Client: The target is recombination protein NinB from Roseobacteraceae: MPAIVRITDEATRARAKHWVNIAEPGVTVTFRKPSRTDDQNSKLWAMIGDIRKQKEKHGKDMAADVWKAVFMRACEHEVAFATGLDGEPFPIGFRSSQLSVSQMADLITFIIQWGDEVGIEWSKEAKA

The starting nanobody, with both chains numbered sequentially, is: EVQLVESGGGLVQAGGSLRLSCVASGINVNLLFMAWYRQPPGNERDWVATIVGDSTYYADSVKGRFTVSRDNAKNTLYLQMNSLEPEDTATYYCWDILRNIWGQGTLVTVSS

Predicted structure:
Amino acid sequence: MPAIVRITDEATRARAKHWVNIAEPGVTVTFRKPSRTDDQNSKLWAMIGDIRKQKEKHGKDMAADVWKAVFMRACEHEVAFATGLDGEPFPIGFRSSQLSVSQMADLITFIIQWGDEVGIEWSKEAKA
Amino acid sequence: EVQLVESGGGLVQAGGSLRLSCVASGINVNLLFMAWYRQPPGNERDWVATIVGDSTYYADSVKGRFTVSRDNAKNTLYLQMNSLEPEDTATYYCWDILRNIWGQGTLVTVSS
């Protein structure tokens, strides 16, 4: 799998330089701007982080991937119930990386609405 | 409104087994998004297991020993606990994750 570093500060720039320095001959290095999907995915994980800090108390917590599975399945259920002819249904068994930009926006909206209802305080990273 | 009532706790010797039940009642009951947590005496509440639809997830400390299951006809969530150890001593709670509703708990004591 390709290594991916998003350059946002001196630490991440240094990490990118390190990866270039240790790369084997013949490796392709690709520079691209962040995509909308990258931003949505970062926001999703920030929201899950906020929830875990506030709903799991202090102890051995439910893993972040389990929280994601809960929300994916719940959003799938909500969309299937609400979908007439206009909605795009979530694929059963698909990972969040396989969602369209529109489906990911629906998931993020679902999590925000639920979190607001139950009193989650969102971090700056989740609000971005 | 949904209510959750746990039962099946008690005293058991190390190496023994218990099955906990969590009975749900109320309007529009479903058990699609449920978890078990436990609170050891004097400690914080710890995650044990989660069921999401037909998928199950377990904390590493109980994997292979505990099994979560659901009987939709009875509106009941189960936790089968095998090979119990004293470290499993705790009050066990079921949790409806999305409704954010907890049961009252059932005490499990595992003697050495």
């Amino acid at each position: 799998m390709p290594a991916i570093v998003r350059i946002t500060d001196e630490a991440t720039r240094a990490r990118a330089k390190h990866w270039v320095n240790i790369a084997e001959p013949g490796v392709t290095v690709t520079f691209r701007k962040p995509s909308r999907t990258d931003d949505q995915n970062s926001k999703l994980w920030a929201m899950i982080g906020d929830i875990r800090k506030q709903k799991e108390k202090h102890g051995k917590d439910m893993a972040a991937d389990v929280w994601k599975a809960v929300f994916m399945r719940a959003c799938e259920h909500e969309v299937a119930f609400a979908t007439g002819l206009d909605g795009e249904p979530f694929p059963i068994g698909f990972r969040s990386s396989q969602l369209s930009v529109s489906q990911m926006a629906d998931l993020i909206t679902f999590i925000i609405q639920w979190g607001d209802e139950v009193g989650i305080e969102w971090s700056k990273e989740a609000k971005a | 409104e949904v209510q959750l009532v746990e039962s099946g706790g008690g005293l058991v010797q190390a190496g023994g087994s218990l099955r906990l039940s969590c009975v749900a009642s109320g309007i529009n009951v479903n058990l699609l998004f449920m978890a078990w947590y436990r609170q050891p005496p004097g400690n914080e509440r710890d995650w044990v297991a989660t069921i999401v639809g037909d998928s199950t997830y377990y904390a590493d400390s109980v994997k292979g020993r505990f099994t979560v299951s659901r009987d939709n006809a009875k509106n009941t969530l189960y936790l089968q606990m095998n090979s119990l150890e004293p470290e499993d001593t705790a009050t066990y709670y079921c949790w409806d994750i999305l409704r954010n509703i907890w049961g009252q708990g059932t005490l499990v004591t595992v003697s050495s």

Consultant: All structures and binding changes here are computed predictions, not laboratory measurements.

Client: True or false: the nanobody's I97F variant binds less tightly than the starting design.

Consultant: True, predicted binding is far weaker. I97, in CDR3, rests against the target's M62, W67 and V70. Phenylalanine is also hydrophobic but bulkier, and may not fit this arrangement. With no reliable pose to confirm that, the starting design remains the current lead.

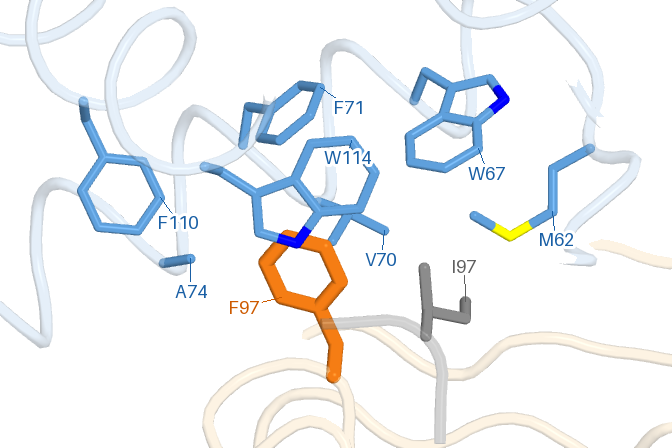
I97F near target M62, W67 and V70, with the old side chain gray, the new one orange and target residues blue. Each close-up shows one of several predicted models, with close polar atoms joined by dashes; the text follows the consensus of the predictions, so the two can differ.

Client: What's the effect of T50I, Y57I and L98M?

Consultant: Negative, and strongly so in the prediction. In CDR2, T50 and Y57 together cover target M62, V66 and A69, while L98 in CDR3 meets target V70 and W114. The variant cannot be placed with confidence, and no single substitution can be blamed.

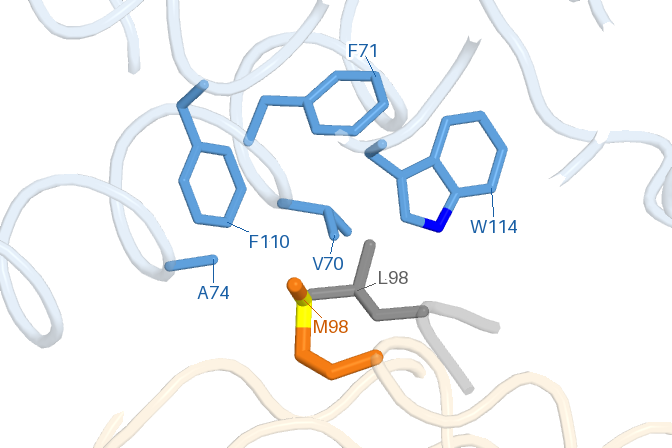
L98M beside target V70, F71 and W114.

Client: Would F33Y, Y57N and N100K disrupt binding?

Consultant: Yes, modelled binding is badly disrupted. F33, in CDR1, lies against target R73 and A74, and N100, in CDR3, grazes target K55. Asparagine at 57 gives up a ring covering target V66 and A69, and lysine at 100 might repel K55, but no dependable pose emerges to test either idea.

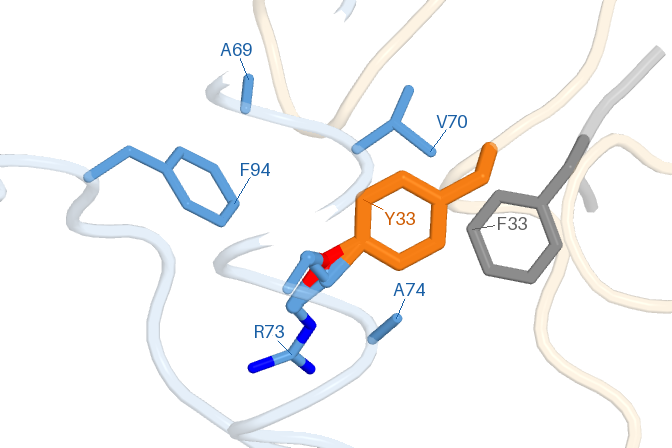
F33Y beside target V70, R73 and A74.

Client: I need a binder at least as good as the current lead. Does combining F33I, G53D and I97F clear that bar?

Consultant: Yes, it is predicted to surpass it, and becomes the current lead. I33 keeps target R73 and A74 and adds V70. In CDR2, where glycine made no steady contact, D53 forms a salt bridge with the positively charged target R73. F97 keeps target V70 and trades M62 and W67 for F71, A74 and W114, a hydrophobic patch suited to a ring.

The pose shifts: framework residues D46 and W47 lose their hydrogen bonds to the target's K60 backbone, while the binder's Y37 and W95 settle against K60. Since I97F alone fared so poorly, its fit probably depends on the accompanying substitutions.

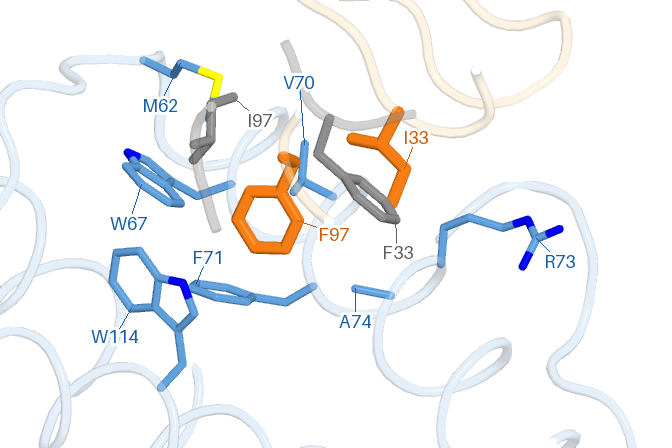
I97F and F33I among target V70, F71, R73, A74 and W114.

Client: What happens if we go with I33V, Y57E and F97W?

Consultant: Predicted binding gets much weaker, and no trustworthy pose remains. Valine offers less surface to target V70 and A74, glutamate brings charge toward nonpolar V66, and tryptophan may be too large beside target F71. Any of these could contribute.

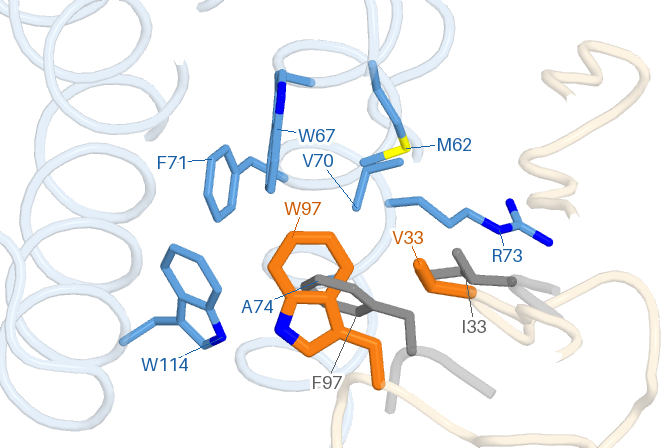
F97W and I33V among target V70, F71, A74 and W114.

Client: True or false: the L98F variant binds less tightly than the current lead.

Consultant: False, computed binding is roughly equal. Either side chain lies against target A74 and H77, so the ring reaches nothing new, and binder V52 loses touch with target F94. L98 stays.

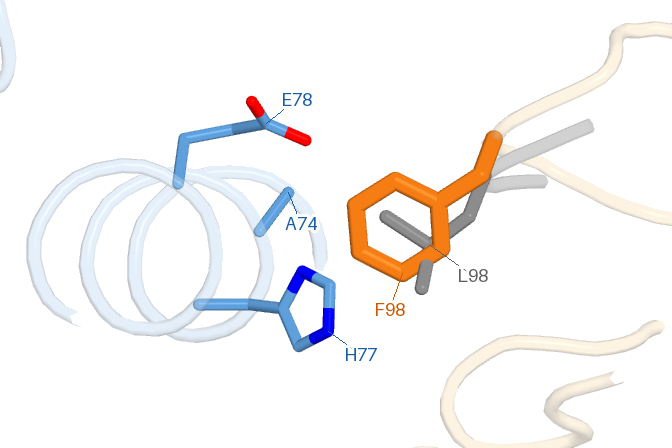
L98F beside target A74, H77 and E78.

Client: What's the effect of S55D?

Consultant: Neutral, by prediction. This CDR2 position only brushes target F94 with either residue, so it is probably too peripheral for the charge to matter. S55 stays.

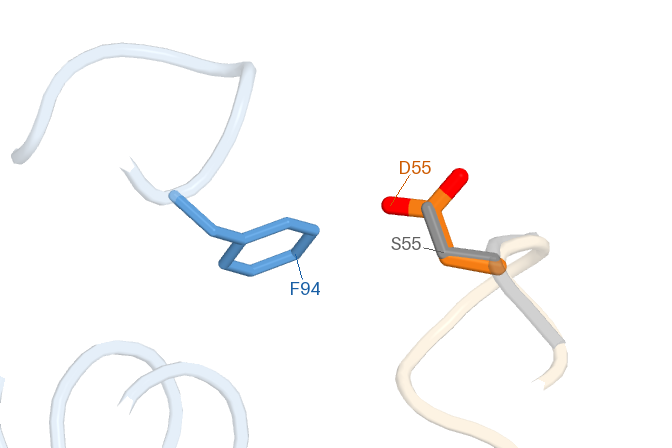
S55D beside target F94.

Client: Would L32F, T50S and L98I disrupt binding?

Consultant: Yes, expected binding drops sharply. In CDR1, F32 keeps leucine's contacts with target R73 and H77. But S50, a methyl group smaller, now scarcely reaches target M62 and V66, and I98 lets go of target A74 and H77. That thinner packing plausibly explains the drop.

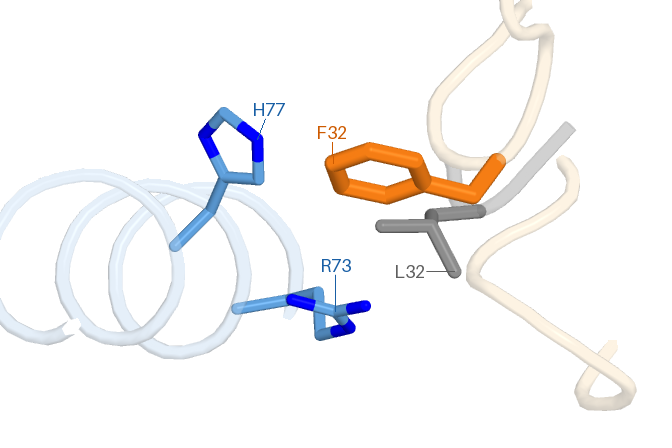
L32F beside target R73 and H77.

Client: Does a variant with L32T, V52M and F97I at least match the current lead?

Consultant: No, its predicted binding falls short. T32 loses target R73 and H77, while M52 in CDR2 keeps target V70 and R73 and swaps F94 for A69. In a shifted pose, I97 meets target W67 and V70, and its backbone hydrogen-bonds to W114, but it leaves F71 and A74. The gains apparently do not cover the losses.

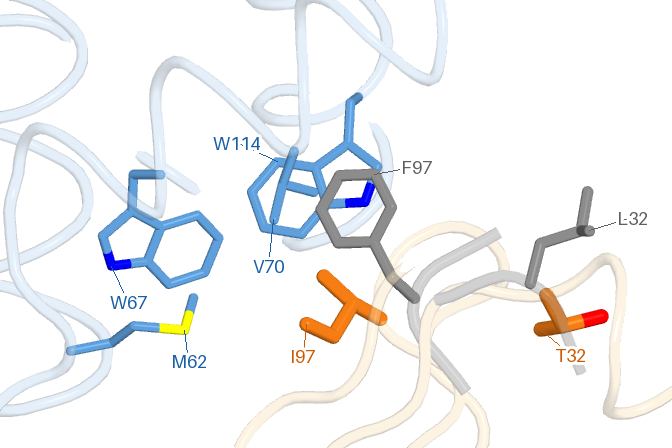
F97I and L32T with target M62, W67, V70 and W114, the old binder laid onto the new pose.

Client: What happens with L32I, T50V and D53E?

Consultant: Modelled binding gets weaker. I32 retains target R73 and H77, but V50 loses target V66. The longer E53 keeps the salt bridge to target R73 without lying against it, which hints that fit matters alongside charge.

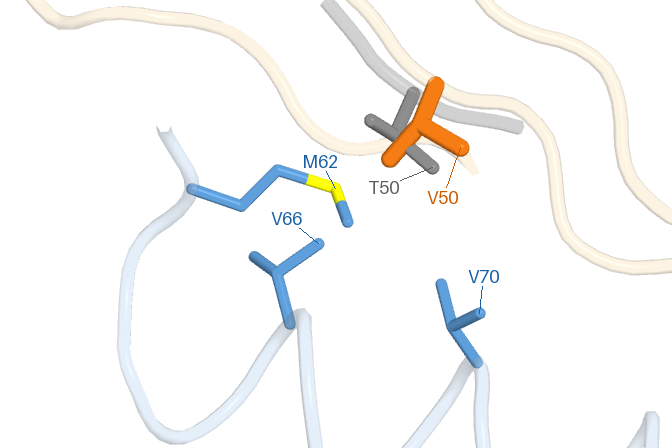
T50V beside target M62, V66 and V70.

Client: True or false: I33E, Y57G and F97L together loosen binding.

Consultant: True, and by a large predicted margin. Glutamate puts a charge where I33 met the nonpolar target V70 and A74, glycine removes the side chain at 57, and leucine shrinks 97. Lost hydrophobic contact is a reasonable guess, though the pose is too uncertain to tell.

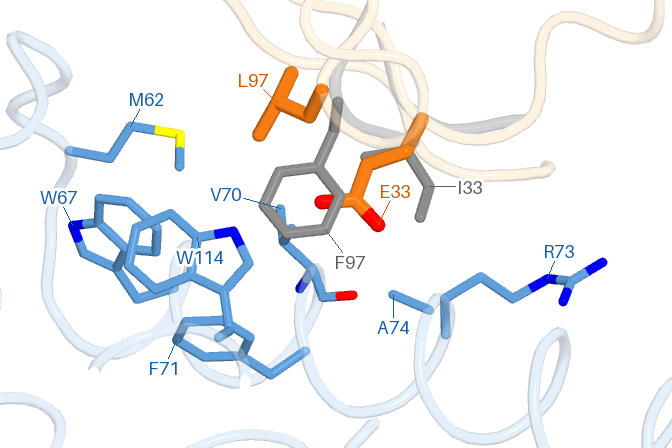
F97L and I33E with target V70, F71, R73 and W114, the variant laid onto the earlier design's pose.

Client: What's the effect of L32P, D54S and N100D?

Consultant: Positive in the prediction, so this becomes the current lead. P32 keeps target R73 but loses H77, position 54 in CDR2 has no steady contact either way, and D100 drops asparagine's hydrogen bond to target K60. In the framework, Y37 gains a hydrogen bond to target D61, and E44 meets target H58 and G59. Other contacts disappear, so the gain has no clear explanation.

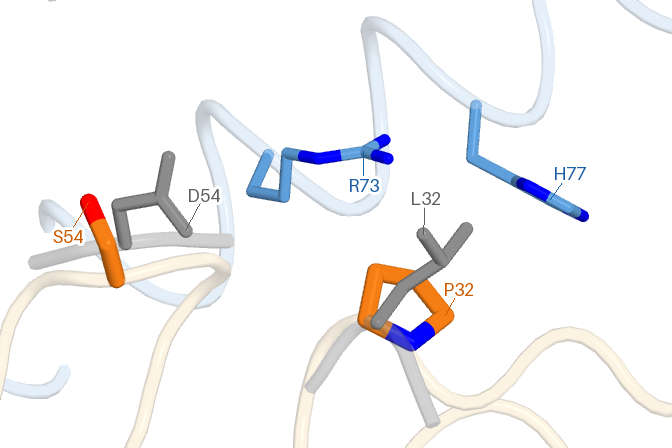
L32P and D54S with target R73 and H77.

Client: Would V52Y, D53N and F97L disrupt binding?

Consultant: Yes, binding is expected to weaken. Y52 hydrogen-bonds to the target's R73 backbone, but neutral N53 loses the salt bridge. L97 touches target W67 and W114, giving up V70, F71 and A74. The pose shifts and CDR1 loses its hold on target R73, so the cost probably has several sources.

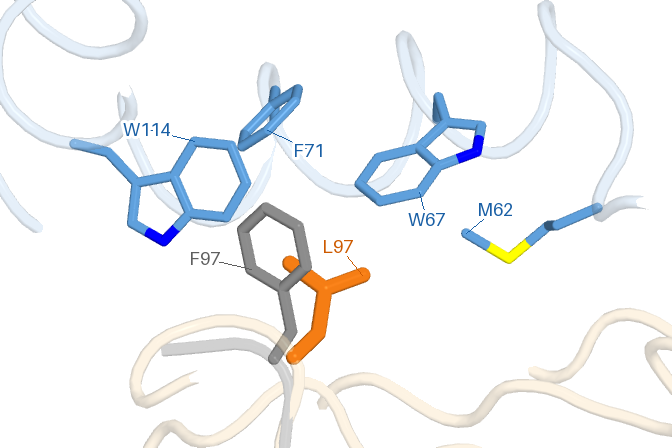
F97L with target M62, W67, F71 and W114, the old binder laid onto the new pose.

Client: I need to match the current lead. Does a step with P32G, Y57W and F97Y manage that?

Consultant: No, it is predicted to fall far short. Glycine may loosen CDR1 near target R73, tryptophan may crowd target V66 and A69, and tyrosine adds a hydroxyl to a ring in hydrophobic surroundings. Without a credible pose, these remain possibilities.

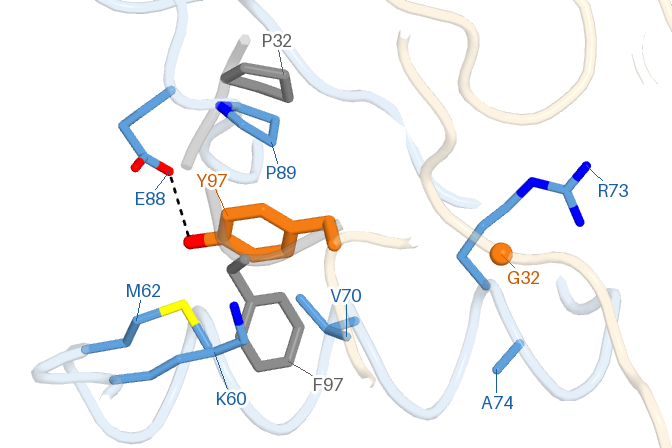
F97Y and P32G with target K60, M62, V70, R73 and A74.

Client: What happens if we go with N30E, V52N and L98F?

Consultant: Computed binding gets much weaker. Position 30 in CDR1 only skims target H77 before and after. Polar N52 loses target V70, F98 loses target H77, and binder P32 slips off target R73. L98F was neutral in an earlier lead, so I suspect V52N, although this step does not isolate it.

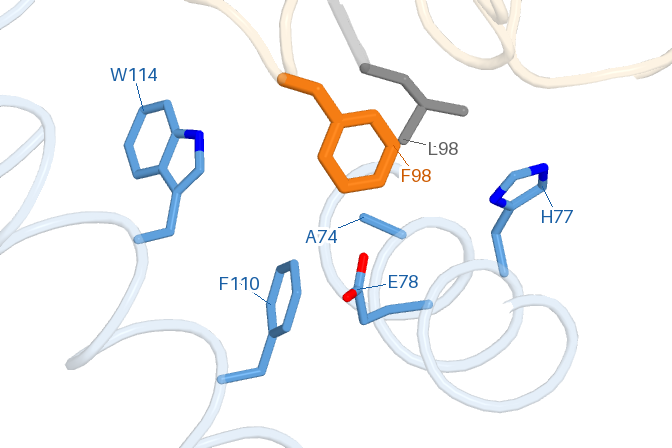
L98F beside target A74, H77 and W114.

Client: True or false: the W95Q variant binds less tightly than the current lead.

Consultant: False, it is predicted to bind more tightly and becomes the current lead. W95 in CDR3 only grazed target M62 and W67, and Q95 lightly touches target K60. A smaller, polar side chain may suit that lysine's surroundings better than an underused ring.

The framework contacts also change. Y37 trades its hydrogen bond with target D61 for contact with K60, and E44 leaves target H58 and G59 for a salt bridge with K55. Binder D46 does come close to the like-charged target D61.

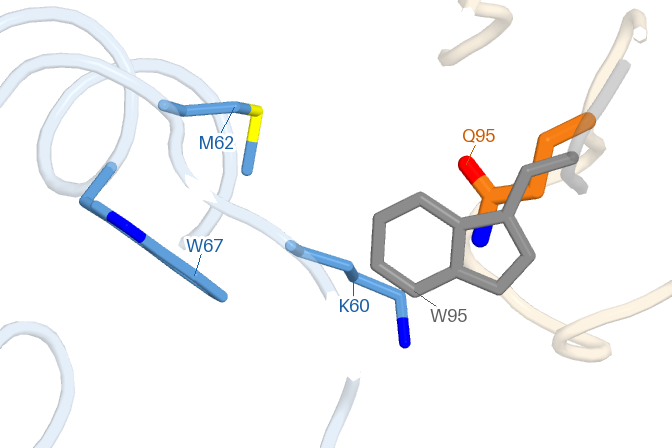
W95Q beside target K60, M62 and W67.

Client: And the effect of P32K?

Consultant: Negative, with a large predicted loss. Proline rested on target R73, whereas lysine finds no steady contact, and binder D53 stops lying against that arginine too. Charge repulsion or a more flexible loop could be responsible. P32 stays.

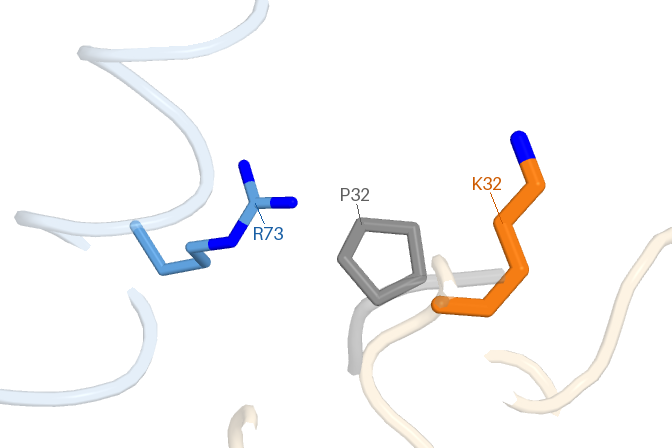
P32K beside target R73.

Client: Which design comes out best overall?

Consultant: The one from the W95Q step, with far better predicted binding than the start and a confidently modelled interface. It carries L32P, F33I, G53D, D54S, W95Q, I97F and N100D: EVQLVESGGGLVQAGGSLRLSCVASGINVNLPIMAWYRQPPGNERDWVATIVDSSTYYADSVKGRFTVSRDNAKNTLYLQMNSLEPEDTATYYCQDFLRDIWGQGTLVTVSS

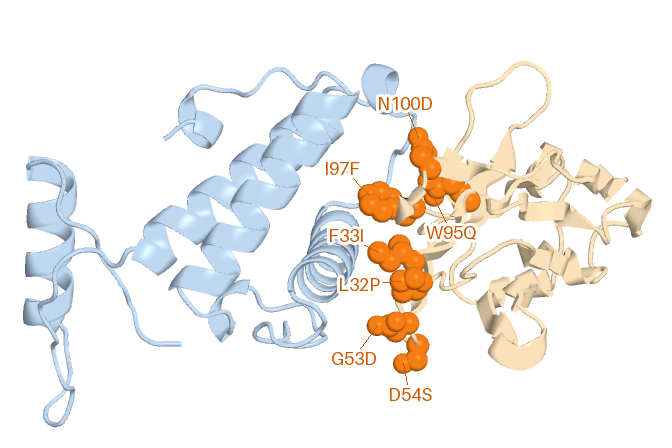
The final complex, with the target pale blue, the binder pale orange and side chains that differ from the start as orange spheres.

Client: So what does this target want from a binder?

Consultant: The predictions favor hydrophobic cover along the target's helical stretch from V66 to H77, with complementary charges around it. Binder F97 sits among target W67, V70, F71, A74 and W114, though it succeeds only in designs that also carry I33 and D53. The binder's aliphatic I33, V52 and L98 between them cover target V70, R73, A74 and H77, while its W47, T50 and Y57 gather around target V66.

Acidic binder residues pair with the target's basic ones: D53 with R73, E44 with K55 and, in the final design, D100 with K60. On the binder, glutamine is favored over tryptophan at 95, and proline strongly over lysine at 32.

The predictions also argue against shrinking T50, making position 33 or 52 polar, neutralizing D53, or replacing Y57 or F97. Those warnings are less certain, because each comes from substitutions made in combination.